The target was the pyrroloquinoline quinone biosynthesis peptide chaperone PqqD.

Target sequence: MNNNVGLQRTDIVEIDPTFLFRWEEPQRAYVLLYPEGLVKLNSTAGEILAVVAQTVAVGDLLDNFIAKYNNPDIEDDILTFLEASNERGWVRIKR

Starting minibinder: MRKKVKLEDVKDKEKMRKYFSDEVRYRKVYREDNPEESIPLKFNSVDEFLDFLKEIVNAFGPKNLYIDDDGTVYIEMENGYTTVIEEV

Predicted complex (target, then binder):
Amino acid sequence: MNNNVGLQRTDIVEIDPTFLFRWEEPQRAYVLLYPEGLVKLNSTAGEILAVVAQTVAVGDLLDNFIAKYNNPDIEDDILTFLEASNERGWVRIKR
Amino acid sequence: MRKKVKLEDVKDKEKMRKYFSDEVRYRKVYREDNPEESIPLKFNSVDEFLDFLKEIVNAFGPKNLYIDDDGTVYIEMENGYTTVIEEV
């Protein structure tokens, strides 16, 4: 249920400054480094966060991926990932 | 022997270059209390590694930075967590 509004298209998302987001060739994956640990990201998560690393509006990020995959059905999955990422502290929301 | 390095010195690549070999390309990063969960890192030059150290110090805001004689870096947080970066 979500009559509480989560992310809005005008919200700006970015990698939280306490995390370092990097491509690591030995792993062939994106990783997040932070004071309490490190995360190896699956390819989908890494792809989304690579766009977030540019500091973008949620709407622009969604439009990018919907156009790229020609599939509007992925919107909810991306929003769910961004909300989970924010809950984990990986992504900061600027309103 | 771990030497304590001034955090402000991390910004000065010339001061920091002396701690590291320019021949090392691979390092691994892990938490000191969980070394089996390491991630290998690649740096194409010592300058890239020094840029990374500046970045990590700025992002983590550590309490202390130590560098061992073998080039291992210890990044100690106020809450007790320590990130280790060692040569592979």
């Amino acid at each position: 249920m979500n009559n509480n509004v989560g992310l809005q298209r005008t919200d700006i998302v970015e990698i939280d400054p306490t995390f370092l987001f990097r491509w690591e060739e030995p792993q062939r994956a994106y990783v997040l480094l932070y004071p309490e640990g490190l995360v190896k990201l699956n390819s989908t998560a890494g792809e989304i966060l690579a766009v977030v690393a540019q500091t973008v509006a949620v709407g622009d990020l969604l439009d990018n991926f919907i156009a790229k995959y020609n599939n509007p059905d992925i919107e909810d999955d991306i929003l769910t990932f961004l909300e989970a990422s924010n809950e984990r502290g990986w992504v900061r929301i600027k309103r | 022997m771990r030497k304590k390095v001034k955090l402000e010195d991390v910004k000065d690549k010339e001061k920091m270059r002396k701690y590291f070999s320019d021949e090392v390309r691979y390092r691994k990063v892990y938490r000191e209390d969980n070394p089996e969960e390491s991630i290998p890192l690649k740096f194409n030059s010592v300058d890239e590694f020094l840029d990374f150290l500046k970045e990590i110090v700025n992002a983590f805001g550590p309490k202390n930075l130590y560098i061992d004689d073998d080039g291992t870096v210890y990044i100690e947080m106020e809450n007790g967590y320590t990130t280790v970066i060692e040569e592979v």

Nothing was measured in a lab: all structures and binding outcomes here were computed.

## Candidate 1: Ser38Ile

The binder bearing Ser38Ile was predicted to engage the target less tightly than the starting design. Ser38, in a binder loop, had only grazed the target's Leu38. Isoleucine offered more hydrophobic surface, but no reliable bound structure emerged, leaving the loss unexplained.

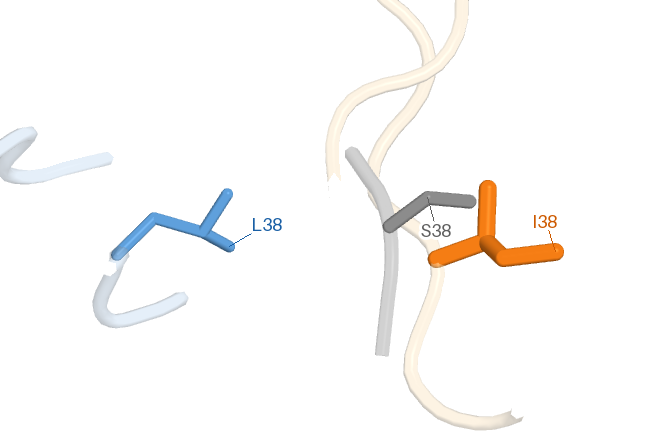
Ser38Ile near target Leu38, with the old side chain gray, the new one orange and the target's residues blue. Dashes in these pictures mark polar contacts in a single prediction; the text follows the consensus of the predictions, so the two can differ.

## Candidate 2: Ile39Lys and Phe52Ile

Pairing Ile39Lys with Phe52Ile drew a prediction of possible affinity loss. Ile39, on the binder's third strand, had rested against target Val31 and Leu38, while Phe52, on its third helix, met target Arg22 and Leu33. The variant could not be placed with confidence, and either mutation might have disrupted that packing.

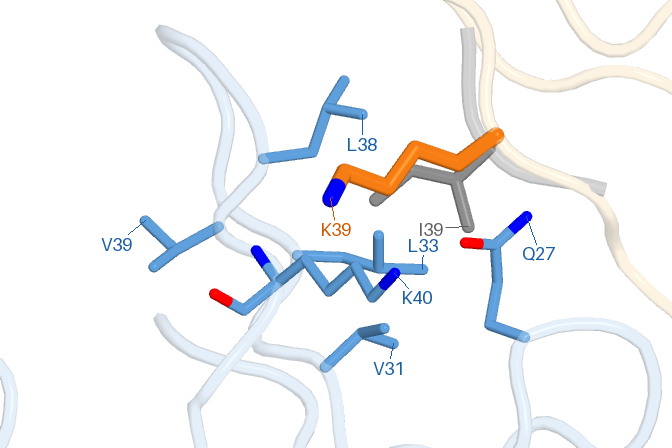
Ile39Lys laid onto the earlier design's pose, near target Gln27, Val31, Leu38 and Lys40.

## Candidate 3: Phe60Leu

With Phe60Leu, modelled binding appeared diminished. Phe60, on the binder's third helix, had covered target Leu33, Tyr34 and Pro35. The variant's placement was uncertain, but leucine may have been too small for that patch.

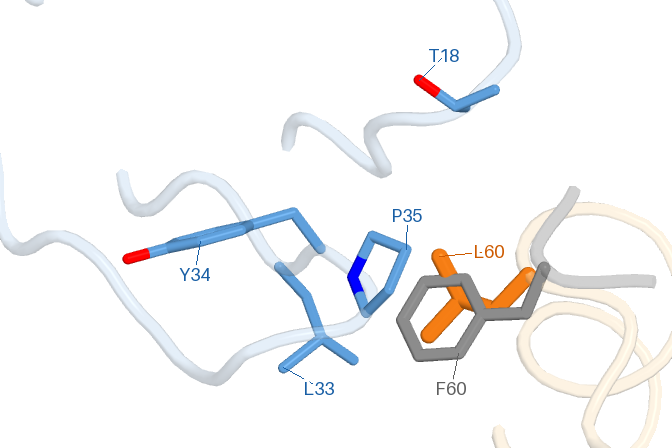
Phe60Leu beside target Thr18, Leu33, Tyr34 and Pro35.

## Candidate 4: Leu41Phe and Phe60Trp

The candidate combining Leu41Phe and Phe60Trp was predicted to bind far more strongly than the start. On the binder's third strand, Leu41 had touched only target Glu24, whereas phenylalanine also reached Arg22, Val31, Leu33 and Leu38. Trp60 kept the old ring's partners, added target Thr18 and Leu20, and hydrogen-bonded to the Thr18 backbone, something phenylalanine's side chain cannot do.

Elsewhere, binder Val29 gained target Leu33 and binder Ile39 gained target Gln27, while binder Ile56 and Ala59 slipped away from target Leu20. The larger rings probably covered this mostly nonpolar surface better, though neither could be credited alone. Both were carried forward in the new running best.

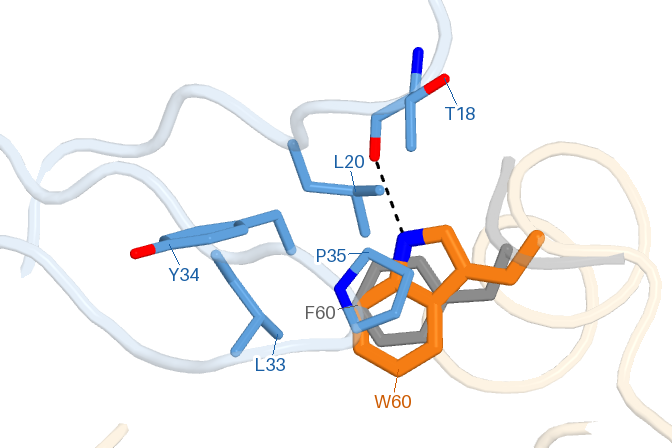
Phe60Trp among target Thr18, Leu20, Leu33, Tyr34 and Pro35.

## Candidate 5: Val29Ile

The binder carrying Val29Ile was expected to hold the target less tightly than the running best. Both side chains reached target Leu33 and Leu38 from the binder's second strand, but binder Phe41 now lost Leu33. The extra carbon may have crowded the ring.

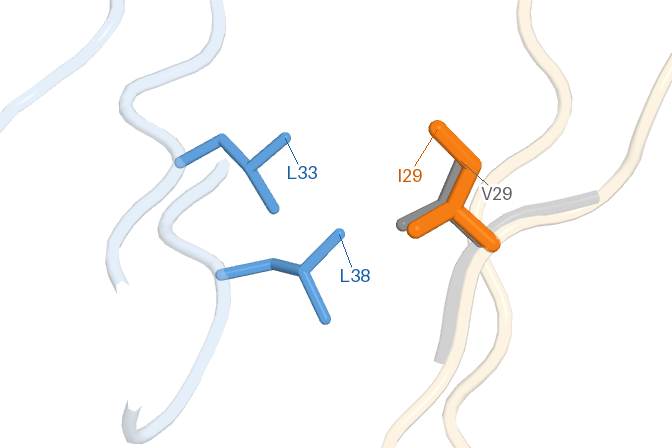
Val29Ile beside target Leu33 and Leu38.

## Candidate 6: Met77Tyr

For Met77Tyr, the prediction flagged a possible large loss of affinity. This residue on the binder's fifth strand still met target Pro35, but binder Val29, Phe52 and Trp60 lost target Leu33, Leu20 and Thr18, respectively. Replacing a flexible chain with a rigid ring may have shifted the wider interface.

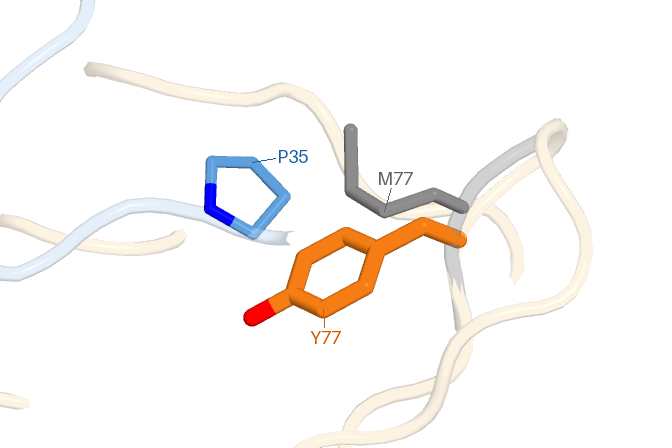
Met77Tyr next to target Pro35.

## Candidate 7: Glu55Arg

In the presence of Glu55Arg, predicted binding appeared essentially unaffected. Either residue leaned on target Leu20 from the binder's third helix, suggesting that the contact relied on the side chain's carbon stem more than its charge. Glu55 stayed.

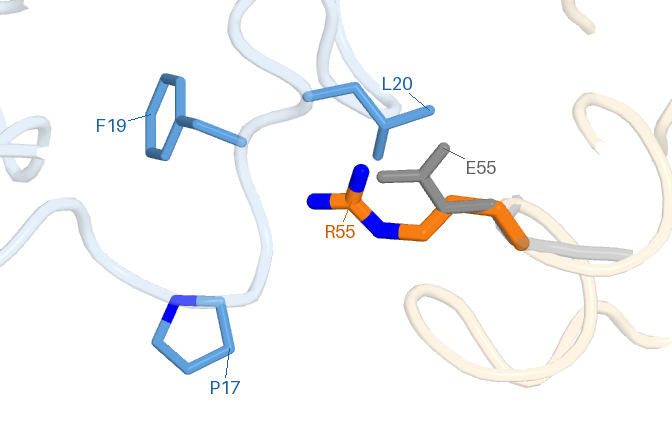
Glu55Arg near target Pro17, Phe19 and Leu20.

## Candidate 8: Ile56Glu

Ile56Glu gave a binder computed to bind far more weakly than the running best. Ile56, on the binder's third helix, had only brushed target Leu20 and Leu33, and the variant had no dependable binding mode. A charge was probably costly in such greasy surroundings, whether to the interface or the binder's fold.

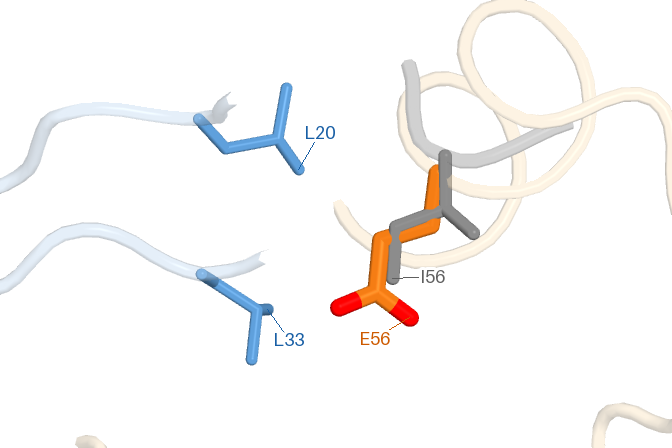
Ile56Glu near target Leu20 and Leu33.

## Candidate 9: Tyr30Val

The binder with Tyr30Val was predicted to grip the target far less tightly than the running best. Tyr30, on its second strand, had scarcely reached target Leu38. Valine made no consistent target contact, and binder Phe41 lost target Leu33. These changes hardly explained so large a drop, so the tyrosine may have supported the binder's own structure.

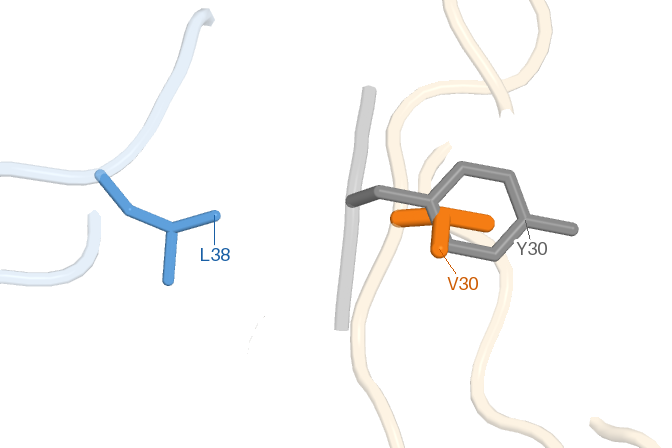
Tyr30Val near target Leu38.

## Candidate 10: Met77Glu

Met77Glu was flagged for a possible steep fall in computed affinity. Binder Met77 had lain against target Pro35, and with glutamate no convincing complex formed. Together with the tyrosine result, this suggested a need for something both flexible and nonpolar against the proline ring.

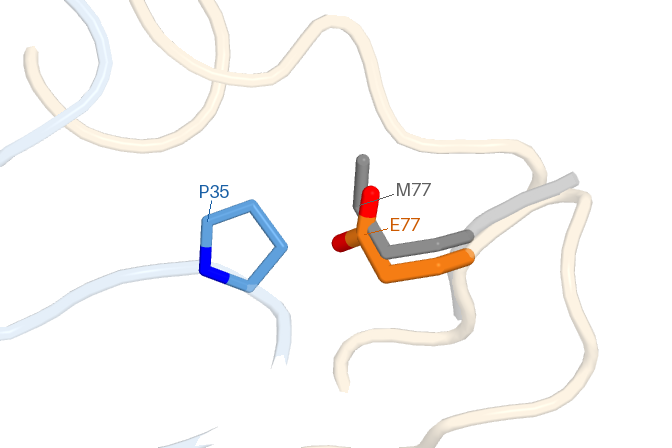
Met77Glu beside target Pro35.

## Candidate 11: Val29Ala

With Val29Ala in place, modelled binding appeared greatly diminished. Alanine gave up target Leu33 and only skimmed Leu38, while the backbone hydrogen bond between binder Lys42 and target Glu24 disappeared. Since the larger isoleucine had also fared worse, valine seemed closely matched to the space.

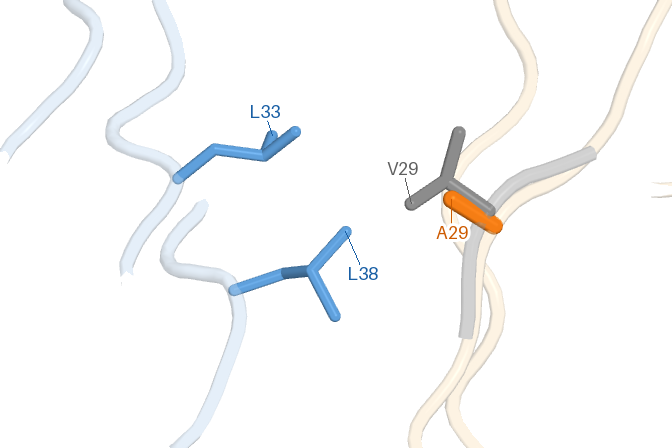
Val29Ala near target Leu33 and Leu38.

## Candidate 12: Phe52Ile

Evaluated alone, Phe52Ile left the binder with far weaker predicted binding than the running best. The ring had spanned target Leu20, Arg22 and Leu33, and its replacement yielded no trustworthy arrangement. Branched isoleucine probably could not supply the same flat surface. This mutation might also have hurt candidate 2, although that design had a different background.

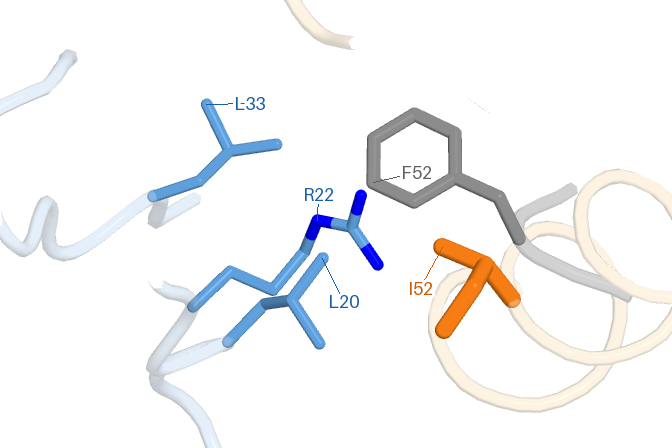
Phe52Ile beside target Leu20, Arg22 and Leu33.

## Candidate 13: Tyr30Leu and Tyr81Trp

The binder bearing Tyr30Leu and Tyr81Trp was expected to engage the target much less tightly than the running best. Position 30 still hardly met target Leu38, and position 81, on the sixth strand, still rested on target Glu36. However, binder Lys42 lost target Pro26 and binder Trp60 lost target Leu20. The earlier Tyr30Val result cast suspicion on Tyr30Leu, but the effects could not be separated.

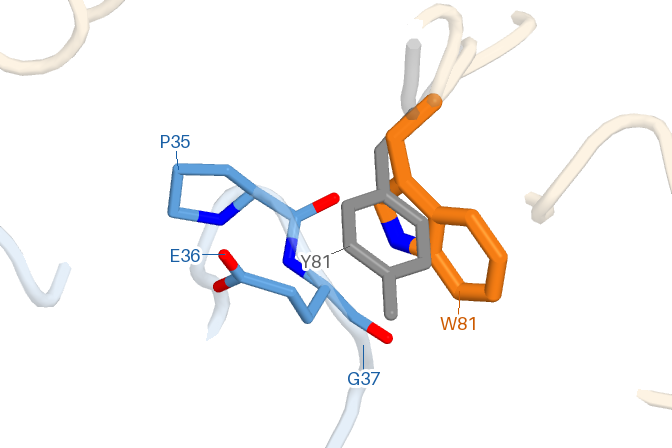
Tyr81Trp near target Pro35, Glu36 and Gly37.

## Candidate 14: Ile39Arg

The prediction marked Ile39Arg as possibly neutral for affinity. Arginine kept target Gln27 and Leu38 but let go of Val31. Binder Pro40 gained a backbone hydrogen bond to target Gln27, while binder Phe41 lost target Arg22. Gains and losses may have cancelled, and Ile39 was retained.

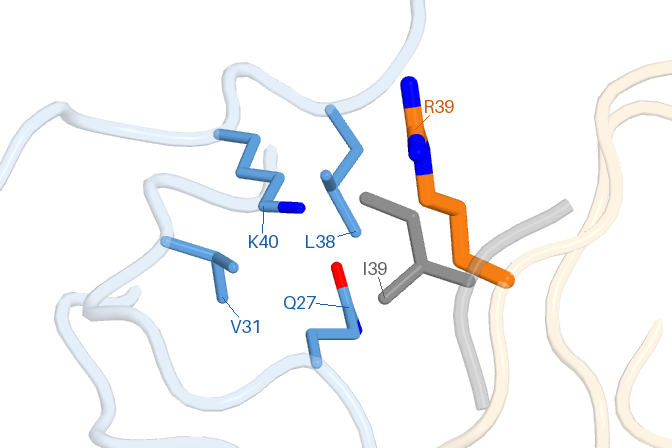
Ile39Arg among target Gln27, Val31, Leu38 and Lys40.

## Candidate 15: Phe52Tyr

In the presence of Phe52Tyr, computed binding appeared reduced. Tyrosine kept target Leu20, Arg22 and Leu33, and binder Phe43 and Ile56 picked up Arg22 and Leu20, respectively. Yet binder Phe41 lost target Leu33. The added hydroxyl may have disturbed a snug site that had not accepted isoleucine's shape either.

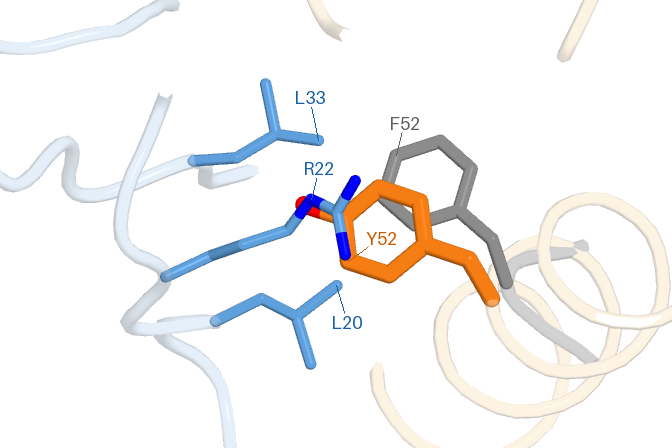
Phe52Tyr beside target Leu20, Arg22 and Leu33.

## Candidate 16: Phe41Asp and Phe43Val

The candidate with Phe41Asp and Phe43Val was predicted to bind far more weakly than the running best. Asp41 formed a salt bridge with target Arg22, but sat near the like charge of Glu24 and gave up Val31, Leu33 and Leu38. Binder loop position 43 only grazed target Arg22 before and after.

Among other shifts, binder Lys42 lost its backbone hydrogen bond to target Glu24, and binder Phe52 lost target Leu20. The salt bridge probably could not repay the lost hydrophobic packing, though Phe43Val may have contributed too.

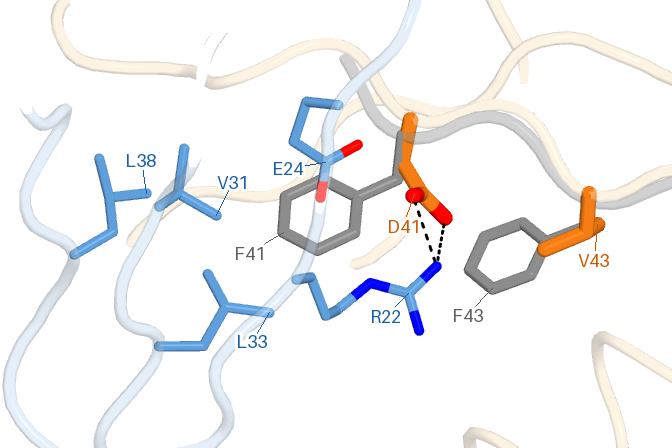
Phe41Asp and Phe43Val near target Arg22, Glu24, Val31, Leu33 and Leu38.

## Candidate 17: Lys42Gln

The binder carrying Lys42Gln was modelled as engaging the target more tightly than the running best. Like lysine, glutamine on the third strand made a backbone hydrogen bond to target Glu24 and lay against Pro26. The mutation removed a positive charge, but the unchanged contacts did not explain the gain. It was carried forward.

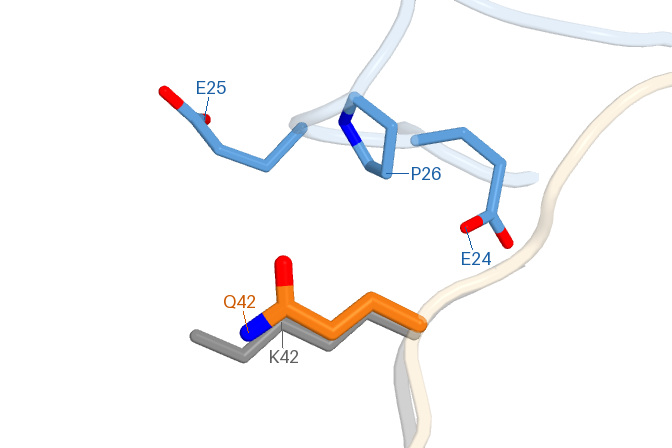
Lys42Gln beside target Glu24, Glu25 and Pro26.

## Candidate 18: Pro40Leu

For Pro40Leu, the prediction signalled a possible affinity gain over the running best. Proline, on the binder's third strand, had touched target Pro26 and Gln27, while leucine kept only Pro26. Meanwhile, binder Ile39 reached target Lys40, and binder loop residue Asn79 hydrogen-bonded to target Glu36. Lifting proline's backbone constraint may have let the binder settle more favorably. The mutation was kept.

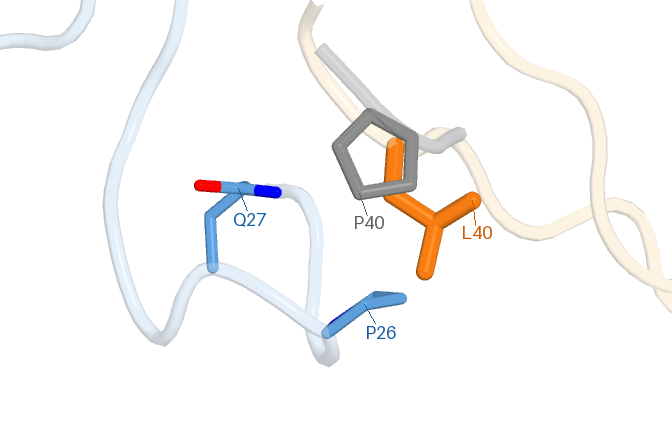
Pro40Leu next to target Pro26 and Gln27.

## What PqqD wanted from a binder

The best design overall combined Pro40Leu, Leu41Phe, Lys42Gln and Phe60Trp. It had a confidently modelled interface and was predicted to bind far better than the start.

Final sequence: MRKKVKLEDVKDKEKMRKYFSDEVRYRKVYREDNPEESILFQFNSVDEFLDFLKEIVNAWGPKNLYIDDDGTVYIEMENGYTTVIEEV

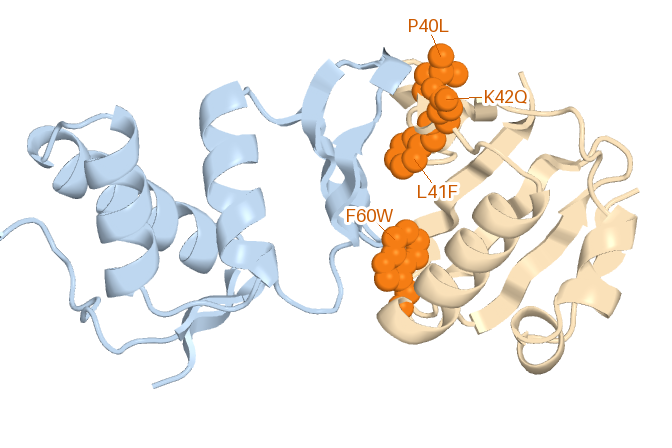
The final complex, with the target pale blue, the binder pale orange and side chains that differ from the start as orange spheres.

The predictions favored aromatic side chains around the target's Leu33. Binder Phe41, Phe52 and Trp60 carried this interface, with the tryptophan also bonding to the target's Thr18 backbone. Beside them, the binder did best with a compact valine at 29 and a flexible, nonpolar methionine at 77 against target Pro35.

Toward the edges, the predictions preferred binder Leu40 and Gln42 beside target Pro26, while binder Arg31, Asn79 and Tyr81 met target Glu36. Binder positions 39 and 55 tolerated arginine without benefit.

The changes to avoid, by these predictions, were shrinking the central rings, adding a hydroxyl at 52, resizing Val29, putting a tyrosine at 77 and placing acidic side chains in nonpolar sites. Binder Tyr30 and Ile56 were also best left alone, however little they touched the target.